# Nanobody design against PemK

The target is the growth inhibitor PemK from Pseudoroseomonas rhizosphaerae, possibly a single domain of it.

Target sequence: MFRYDYLWAREEASGNRRGLKQRPSCVILALGAGQAVYLAISHEPPREGQVAVEIPPEVRTIAGLDGARQWVVVSEFNFDRHGPRLVAIPGRRGQKRYGTLPPSFFEEVKSAFLAQRKAGTQKKVDRTKDAA

Starting nanobody binder, numbered sequentially: QVQLQESGGGLVQAGGSLRVSCAASGRTLSTFTMAWFRQAPGKEREFLAAMNSDGRTKYGDSVRGRFTISRDYAKNSVDLQLDGLRPEDTAVYYCAATRVTVNLDGEEFYYYWGQGTQVTVSS

A model of the two together, with the target as the first chain:
């Protein structure tokens, strides 16, 4: 997981090309040509129309997240080059990477992401053409 | 790791009632959405009922008003009360669980599944 300048679909629809906040984000797919799919992690319960997977307390600890309730949003994603929009985690000496999700939880997130794709309701934010 | 075990299946006469139960491991009831599905031979899996961790429920159209989902936090179980049973209710009944927050009726969102319990309704 990385700290990433995640752009919500609703922010993009309002004309923004940068997220209002940087946040922990899950790389669900690493693609060819240095491209990746990012899923946002949020402290807010999913809004109407969002689908998310709650992160259990023990997983939050392993991943280096804080102890508050948090969700991986699977109903939308950012498609981007890996690197340009990664940002340093405050207080971690320029480190951009959080901990790794346990394999069993990562598979739950991956399963939910793929189910959302099959439903045809996922929102894609394409950032591969944005300036570095 | 979530483990689910169904019980309470069996043979019942048409018009009768049966209660199927799903024992869950760990803290599953407090953090998961739990659901019941069924599958008859040669048919697609059918959604019956679900309850999220907040107690919100959803029922399949074919069973609304006849089946009731409930939770027993003390026993760490999710039960389905089957009333007004008909021969067409004959199937294997499956318990399922997920941490997904919505789409309670989509079987694709359930990651954890039990082995199933047979319910047979005779005329």
């Amino acid at each position: 997981m990385f700290r990433y300048d995640y752009l919500w679909a609703r922010e993009e629809a309002s004309g923004n090309r940068r997220g209002l906040k940087q946040r922990p984000s899950c790389v669900i797919l690493a693609l060819g040509a240095g491209q990746a799919v990012y899923l946002a992690i949020s402290h807010e319960p999913p809004r109407e129309g969002q689908v998310a997977v709650e992160i259990p307390p023990e997983v939050r600890t392993i991943a280096g997240l804080d102890g508050a309730r948090q969700w991986v949003v699977v109903s939308e994603f950012n498609f981007d080059r890996h690197g340009p929009r990664l940002v340093a985690i405050p207080g971690r000496r320029g480190q951009k990477r959080y901990g790794t999700l346990p394999p069993s939880f990562f598979e739950e997130v991956k399963s939910a992401f793929l189910a959302q794709r099959k439903a045809g309701t996922q929102k894609k934010v394409d950032r591969t053409k944005d300036a570095a | 790791q979530v483990q689910l075990q169904e019980s309470g299946g069996g043979l019942v006469q048409a018009g009768g009632s049966l209660r199927v139960s799903c024992a869950a491991s760990g803290r599953t009831l407090s953090t998961f959405t739990m659901a019941w599905f069924r599958q008859a031979p040669g048919k697609e899996r059918e959604f019956l009922a679900a309850m999220n961790s907040d107690g919100r429920t959803k029922y399949g159209d074919s069973v609304r008003g006849r089946f009731t989902i409930s939770r027993d936090y003390a026993k760490n179980s999710v039960d389905l009360q089957l009333d007004g049973l008909r021969p067409e209710d004959t199937a294997v009944y499956y318990c399922a669980a997920t941490r997904v927050t919505v789409n309670l009726d989509g079987e694709e969102f359930y990651y954890y599944w039990g082995q199933g319990t047979q319910v047979t309704v005779s005329s």

All structures and binding outcomes here are computer predictions, not measurements.

## Step 1

Predict how changing binder glutamate 108 to leucine and tyrosine 112 to lysine affects complex formation. In CDR3, Glu108 rests against target Ala115, while Tyr112 packs and hydrogen-bonds with target Glu108.

Prediction: Complex formation is disfavoured, so the starting design remains the incumbent. No reliable binding position emerges. Losing the ring may matter, but either change could be responsible.

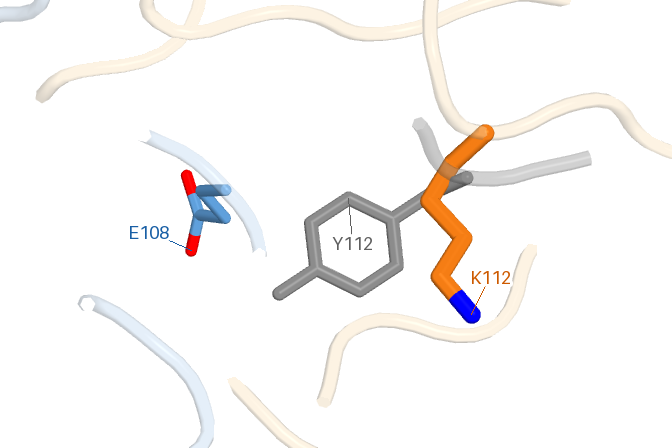
Tyrosine 112 to lysine beside target Glu108, with the old side chain gray, the new one orange and target residues blue. Only one of the repeated predictions is pictured each time, with dashes for its possible hydrogen bonds; the discussion ignores those that don't recur across predictions.

## Step 2

How does changing binder threonine 101 to alanine and tyrosine 111 to glycine alter recognition? In CDR3, Thr101 touches target Pro46 and hydrogen-bonds to the backbone of target Ala52. Tyr111 lies on the target's helical Glu107, Glu108 and Ser111.

Prediction: Recognition worsens sharply, and the incumbent stays. The binder's placement becomes uncertain, perhaps because both changes strip away contacting atoms.

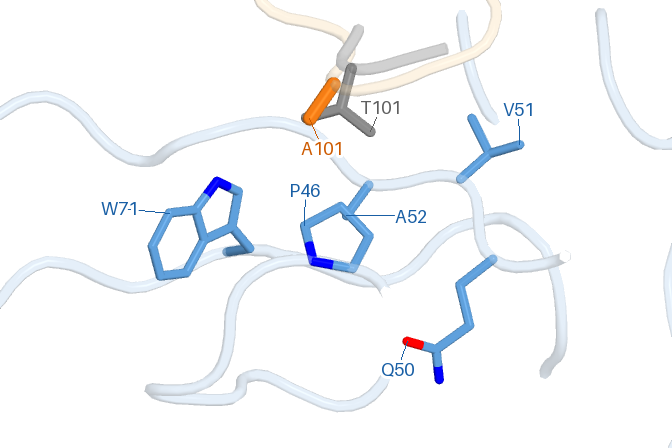
Threonine 101 to alanine near target Pro46, Ala52 and Trp71.

## Step 3

What happens to binding on changing binder phenylalanine 32 to leucine and tyrosine 111 to histidine? Phe32, in CDR1, has no consistent target contact. Tyr111 covers target Glu107, Glu108 and Ser111.

Prediction: Binding likely rises greatly, and both changes enter the incumbent. Leu32 makes no consistent contact either, and His111 keeps the two glutamates but loses Ser111. Binder Thr28 now meets target Pro56 and Pro57, and binder Asp54 forms a salt bridge with target Arg69. The loops may settle better, though neither change can be credited alone.

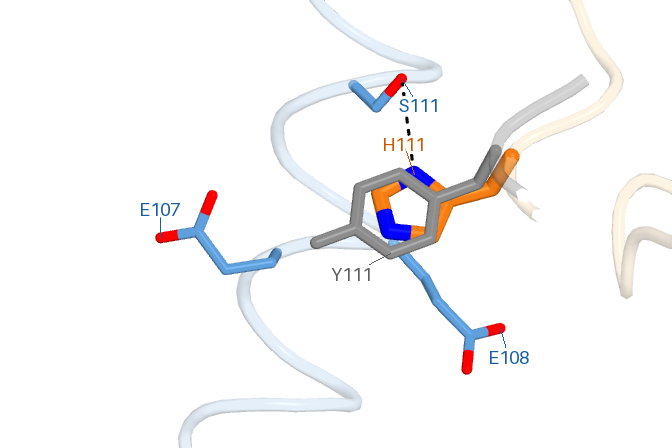
Tyrosine 111 to histidine beside target Glu107, Glu108 and Ser111.

## Step 4

If binder threonine 28 were changed to arginine, would binding suffer? This CDR1 residue sits against target Pro56 and Pro57.

Prediction: Yes, binding would suffer badly, so the incumbent stands. The model cannot place the variant with confidence. A long, charged side chain probably suits the nonpolar proline rings poorly.

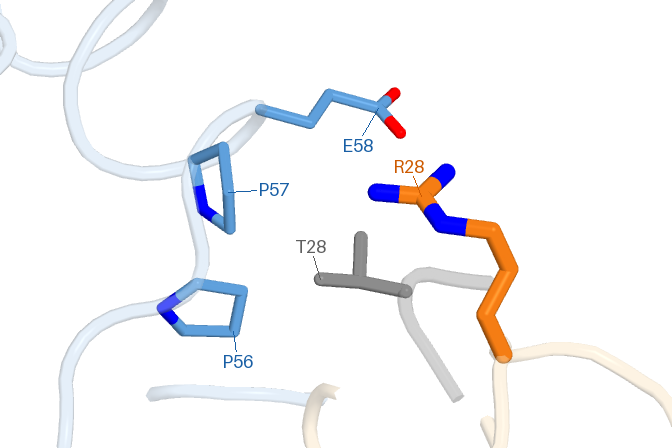
Threonine 28 to arginine, overlaid on the earlier design's pose, near target Pro56, Pro57 and Glu58.

## Step 5

Is changing binder phenylalanine 109 to tyrosine bad news for binding? This CDR3 ring leans on the target's helical Ala115 and Gln116.

Prediction: No, binding rises, and Tyr109 joins the incumbent. It keeps the Ala115 contact and hydrogen-bonds to Gln116, although binder Thr28 loses target Pro57. The added hydroxyl plausibly supplies a polar partner without sacrificing ring packing.

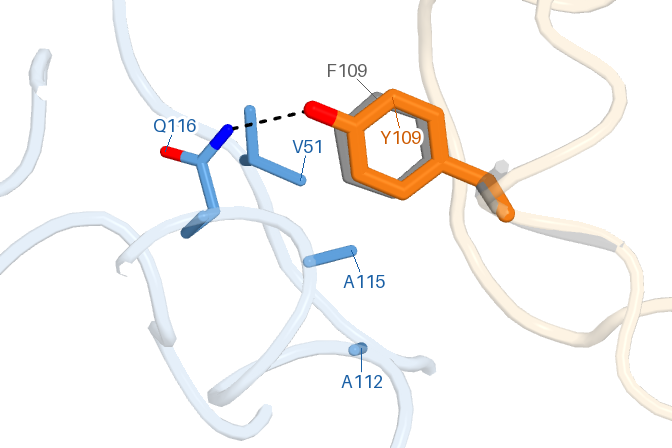
Phenylalanine 109 to tyrosine near target Ala115 and Gln116.

## Step 6

Predict how changing binder arginine 99 to leucine affects complex formation. In CDR3, Arg99 touches target Pro56, Phe105 and Glu108, forms a salt bridge with that glutamate, and shares a backbone hydrogen bond with target Glu54.

Prediction: Complex formation is strongly disfavoured, and the incumbent is kept. No dependable pose appears. Leucine is hydrophobic but lacks the reach and charge that probably tie these target surfaces together.

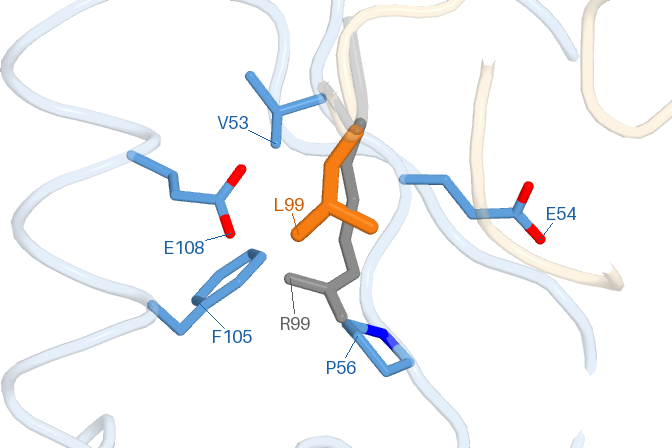
Arginine 99 to leucine among target Glu54, Pro56, Phe105 and Glu108.

## Step 7

How does changing binder aspartate 54 to tryptophan and tyrosine 112 to histidine alter recognition? Asp54, in CDR2, pairs with target Arg69, and Tyr112 packs and hydrogen-bonds with target Glu108.

Prediction: Recognition worsens greatly, leaving the incumbent in place. The complex is poorly defined. Tryptophan cannot form the salt bridge, which may explain the drop, but His112 could also contribute.

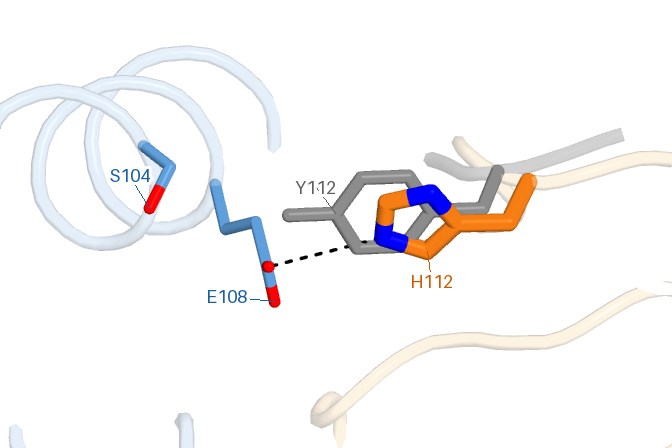
Tyrosine 112 to histidine near target Ser104 and Glu108.

## Step 8

What happens to binding on changing binder threonine 28 to tyrosine and tyrosine 112 to lysine? Thr28 touches target Pro56, and Tyr112 engages target Glu108.

Prediction: Binding likely falls steeply, so neither change is kept. Tyr28 spreads over target Pro56, Glu58 and Val59, but Lys112 finds no lasting partner despite its positive charge. Binder Val102 gains target Pro46 and Gln50, and binder Tyr109 gains target Ala112, while binder His111 loses target Glu107. The gains may not offset a weakened hold on the helix.

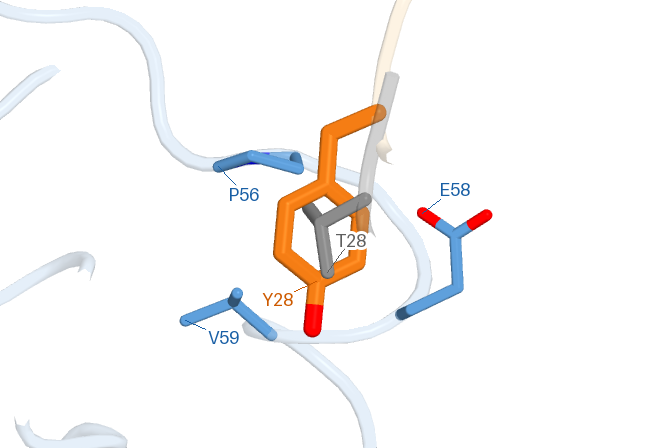
Threonine 28 to tyrosine beside target Pro56, Glu58 and Val59.

## Step 9

If binder valine 100 were changed to tyrosine and tyrosine 112 to tryptophan, would binding suffer? Val100, in CDR3, only grazes target Val51, Ala52, Val53 and Ala112. Tyr112 lies against target Glu108.

Prediction: Yes, binding would suffer severely, and the incumbent holds. No convincing arrangement is found. Either enlarged side chain might crowd the interface.

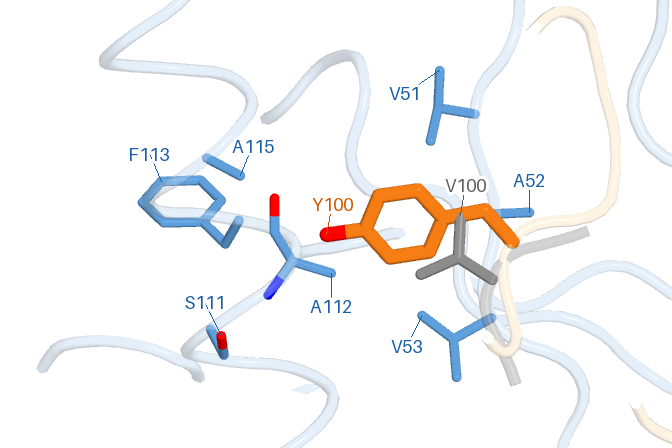
Valine 100 to tyrosine near target Val51, Ala52, Val53 and Ala112.

## Step 10

Is changing binder threonine 31 to tyrosine bad news for binding? In CDR1, Thr31 nestles against target Glu54 and Pro56.

Prediction: Yes, binding drops heavily, so the incumbent keeps Thr31. The variant has no trustworthy pose, suggesting that a large ring does not fit where compact threonine does.

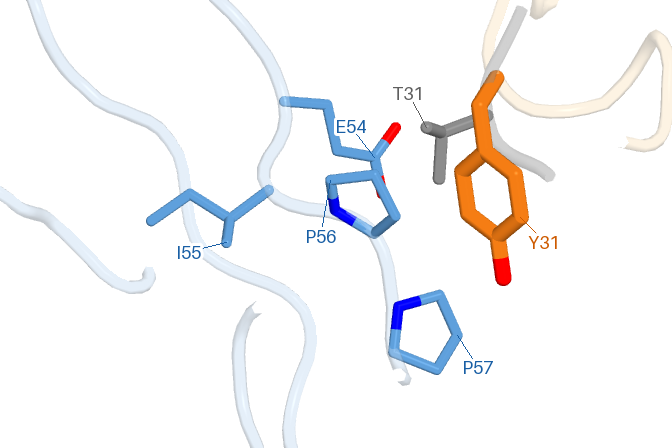
Threonine 31 to tyrosine near target Glu54 and Pro56.

## Step 11

Predict how changing binder valine 100 to tyrosine and asparagine 103 to methionine affects complex formation. In CDR3, Val100 lightly contacts target Val51, Ala52, Val53 and Ala112, and Asn103 just brushes Val51.

Prediction: Complex formation is strongly disfavoured, and the incumbent is unchanged. The docking is unresolved. Both variants with Tyr100 fare badly, hinting at limited room there, although neither isolates it.

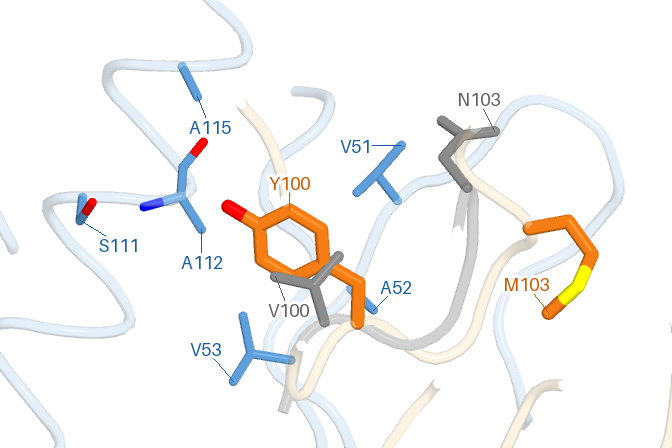
Valine 100 to tyrosine and asparagine 103 to methionine around target Val51, Val53 and Ala112.

## Step 12

How does changing binder glutamate 108 to arginine and histidine 111 to tryptophan alter recognition? Binder Glu108 now only skims target Ala115, while His111 rests on target Glu107 and Glu108.

Prediction: Recognition worsens markedly, and the incumbent remains. Arg108 makes only faint contact with target Ala115 and Ala119. Trp111 touches target Glu108 and Ser111 but loses Glu107. These modest shifts do not explain so large a decline.

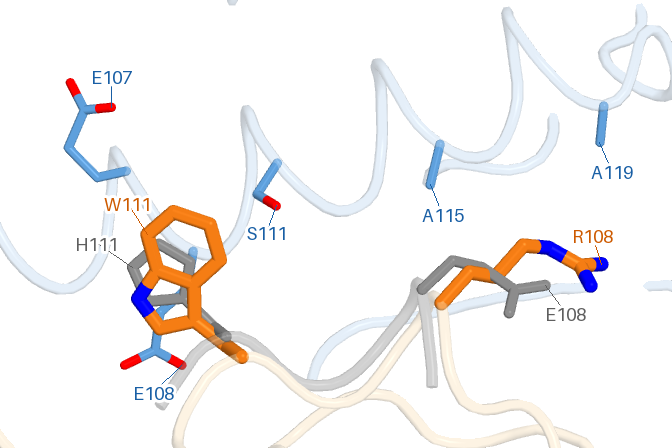
Histidine 111 to tryptophan and glutamate 108 to arginine along target Glu107, Glu108, Ser111, Ala115 and Ala119.

## Step 13

What happens to binding on changing binder tyrosine 109 to threonine and tyrosine 112 to serine? Tyr109 touches target Ala115 and hydrogen-bonds to Gln116, while Tyr112 engages target Glu108.

Prediction: Binding likely falls a long way, so the incumbent keeps both tyrosines. The binder cannot be placed reliably. The replacements retain hydroxyls but presumably lack the reach and packing surface of the rings.

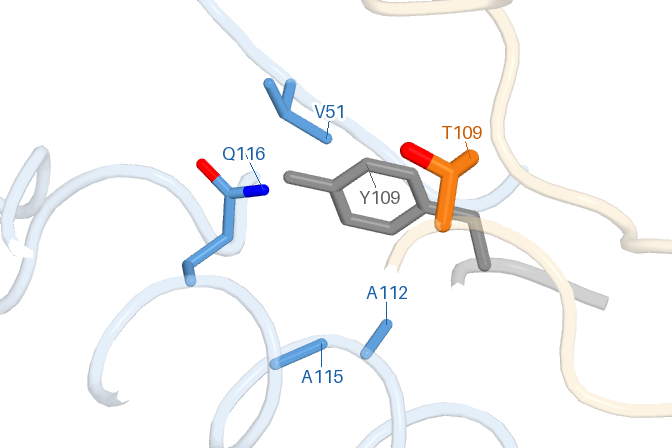
Tyrosine 109 to threonine near target Ala115 and Gln116.

## Step 14

If binder threonine 28 were changed to valine and serine 53 to arginine, would binding suffer? Thr28 contacts target Pro56, while Ser53, in CDR2, scarcely reaches target Glu54 and Arg69.

Prediction: No, binding would improve, and both changes enter the incumbent. Val28 packs against target Pro56 and Glu58. Arg53 forms a salt bridge with target Glu54 and lies against target Arg69 despite their like charges. Binder His111 also gains target Ser111. Nonpolar packing and the new charge pair may both help, but their shares are unknown.

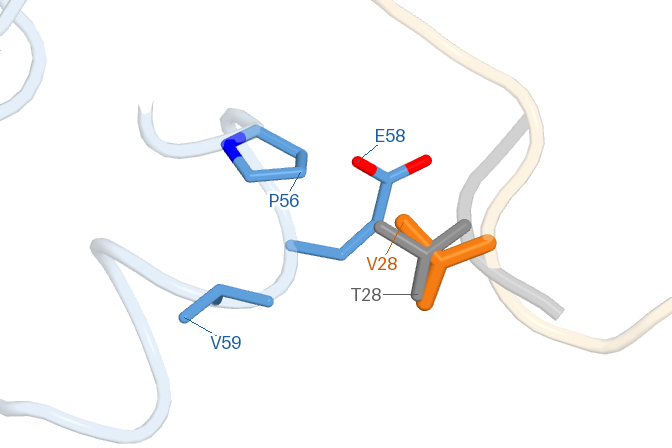
Threonine 28 to valine beside target Pro56, Glu58 and Val59.

## Step 15

Is changing binder threonine 31 to aspartate and tyrosine 109 to leucine bad news for binding? Thr31 touches target Glu54, and Tyr109 engages target Ala115 and Gln116.

Prediction: Yes, binding suffers greatly, and the incumbent stays. No credible pose results. Asp31 may repel target Glu54, and a leucine side chain cannot hydrogen-bond to Gln116.

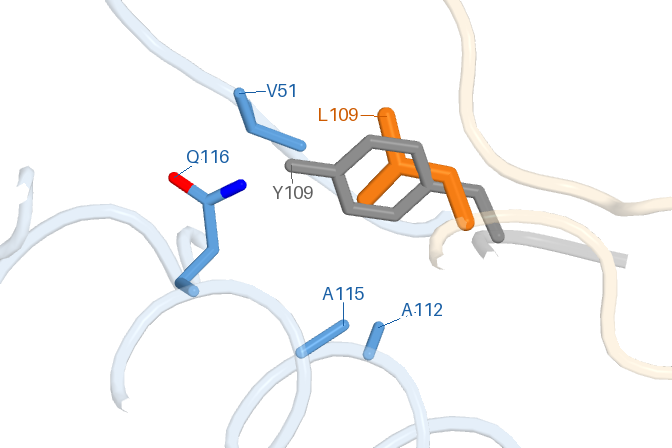
Tyrosine 109 to leucine near target Ala115 and Gln116.

## Step 16

Predict how changing binder threonine 31 to asparagine affects complex formation. Thr31 sits against target Glu54.

Prediction: Complex formation is disfavoured, so Thr31 is retained. Asn31 still touches target Glu54, so the contacts do not explain the loss. Threonine's compact, branched shape may simply fit better.

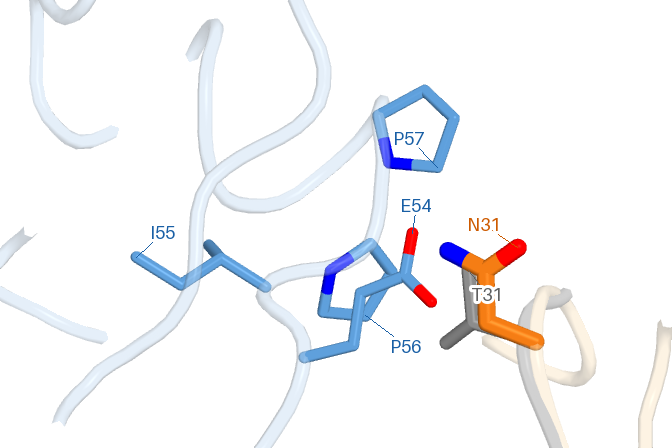
Threonine 31 to asparagine near target Glu54 and Pro56.

## Step 17

How does changing binder valine 28 to leucine and tyrosine 112 to asparagine alter recognition? Val28 meets target Pro56 and Glu58, and Tyr112 packs and hydrogen-bonds with target Glu108.

Prediction: Recognition worsens sharply, and the incumbent stands. The binding geometry is uncertain. Leucine may be too long, the lost ring may matter, or both.

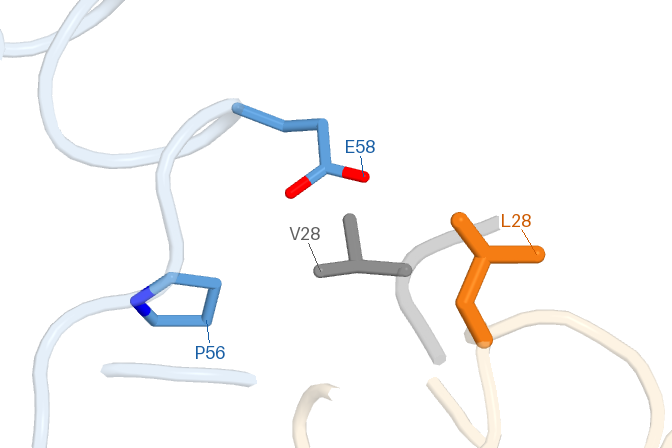
Valine 28 to leucine, overlaid on the earlier design's pose, near target Pro56 and Glu58.

## Step 18

What happens to binding on changing binder tyrosine 112 to phenylalanine? Tyr112 both packs against target Glu108 and hydrogen-bonds to it.

Prediction: Binding likely stays about the same, and the incumbent keeps Tyr112. Phe112 preserves the packing without the hydrogen bond, suggesting that the ring matters more than its hydroxyl.

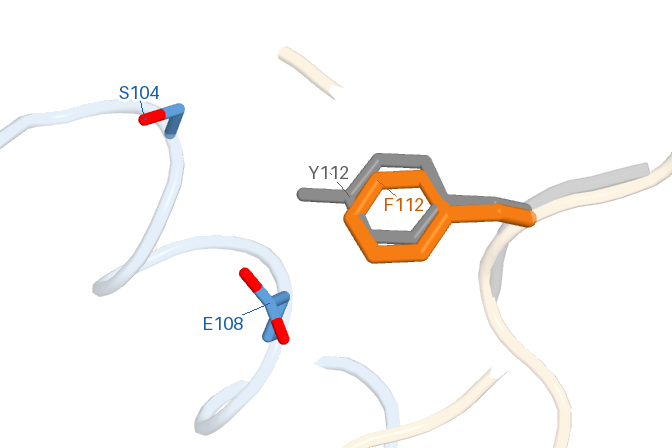
Tyrosine 112 to phenylalanine near target Ser104 and Glu108.

## The final design

The best design is the incumbent from step 14, carrying Val28, Leu32, Arg53, Tyr109 and His111. It is predicted to bind far better than the start, with a confidently modelled interface.

Final sequence: QVQLQESGGGLVQAGGSLRVSCAASGRVLSTLTMAWFRQAPGKEREFLAAMNRDGRTKYGDSVRGRFTISRDYAKNSVDLQLDGLRPEDTAVYYCAATRVTVNLDGEEYYHYWGQGTQVTVSS

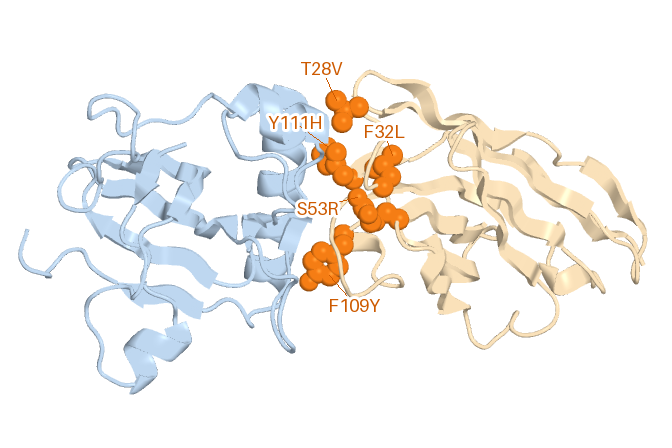
The final complex, with the target pale blue, the binder pale orange and side chains that differ from the start as orange spheres.

## What this target wants

Along the target helix, the predictions favour binder Arg99 paired with target Glu108, a tyrosine or phenylalanine ring at binder position 112, and binder Tyr109 hydrogen-bonded to target Gln116. His111, introduced together with Leu32, suits the neighbouring target Glu107, Glu108 and Ser111.

Along the target strand, binder Thr101 hydrogen-bonds to Ala52 and binder Val102 packs on Val51. Compact binder Val28 and Thr31 are favoured near target Pro56 and Glu54. Binder Arg53 and Asp54 complement the charges of target Glu54 and Arg69, respectively.

The predictions argue against leucine at binder position 99, arginine at 28, and tyrosine or asparagine at 31. Less certainly, because these changes came in pairs, they also discourage bulk at 100, tryptophan at 54, and replacing the rings at 109, 111 or 112 with non-aromatic residues.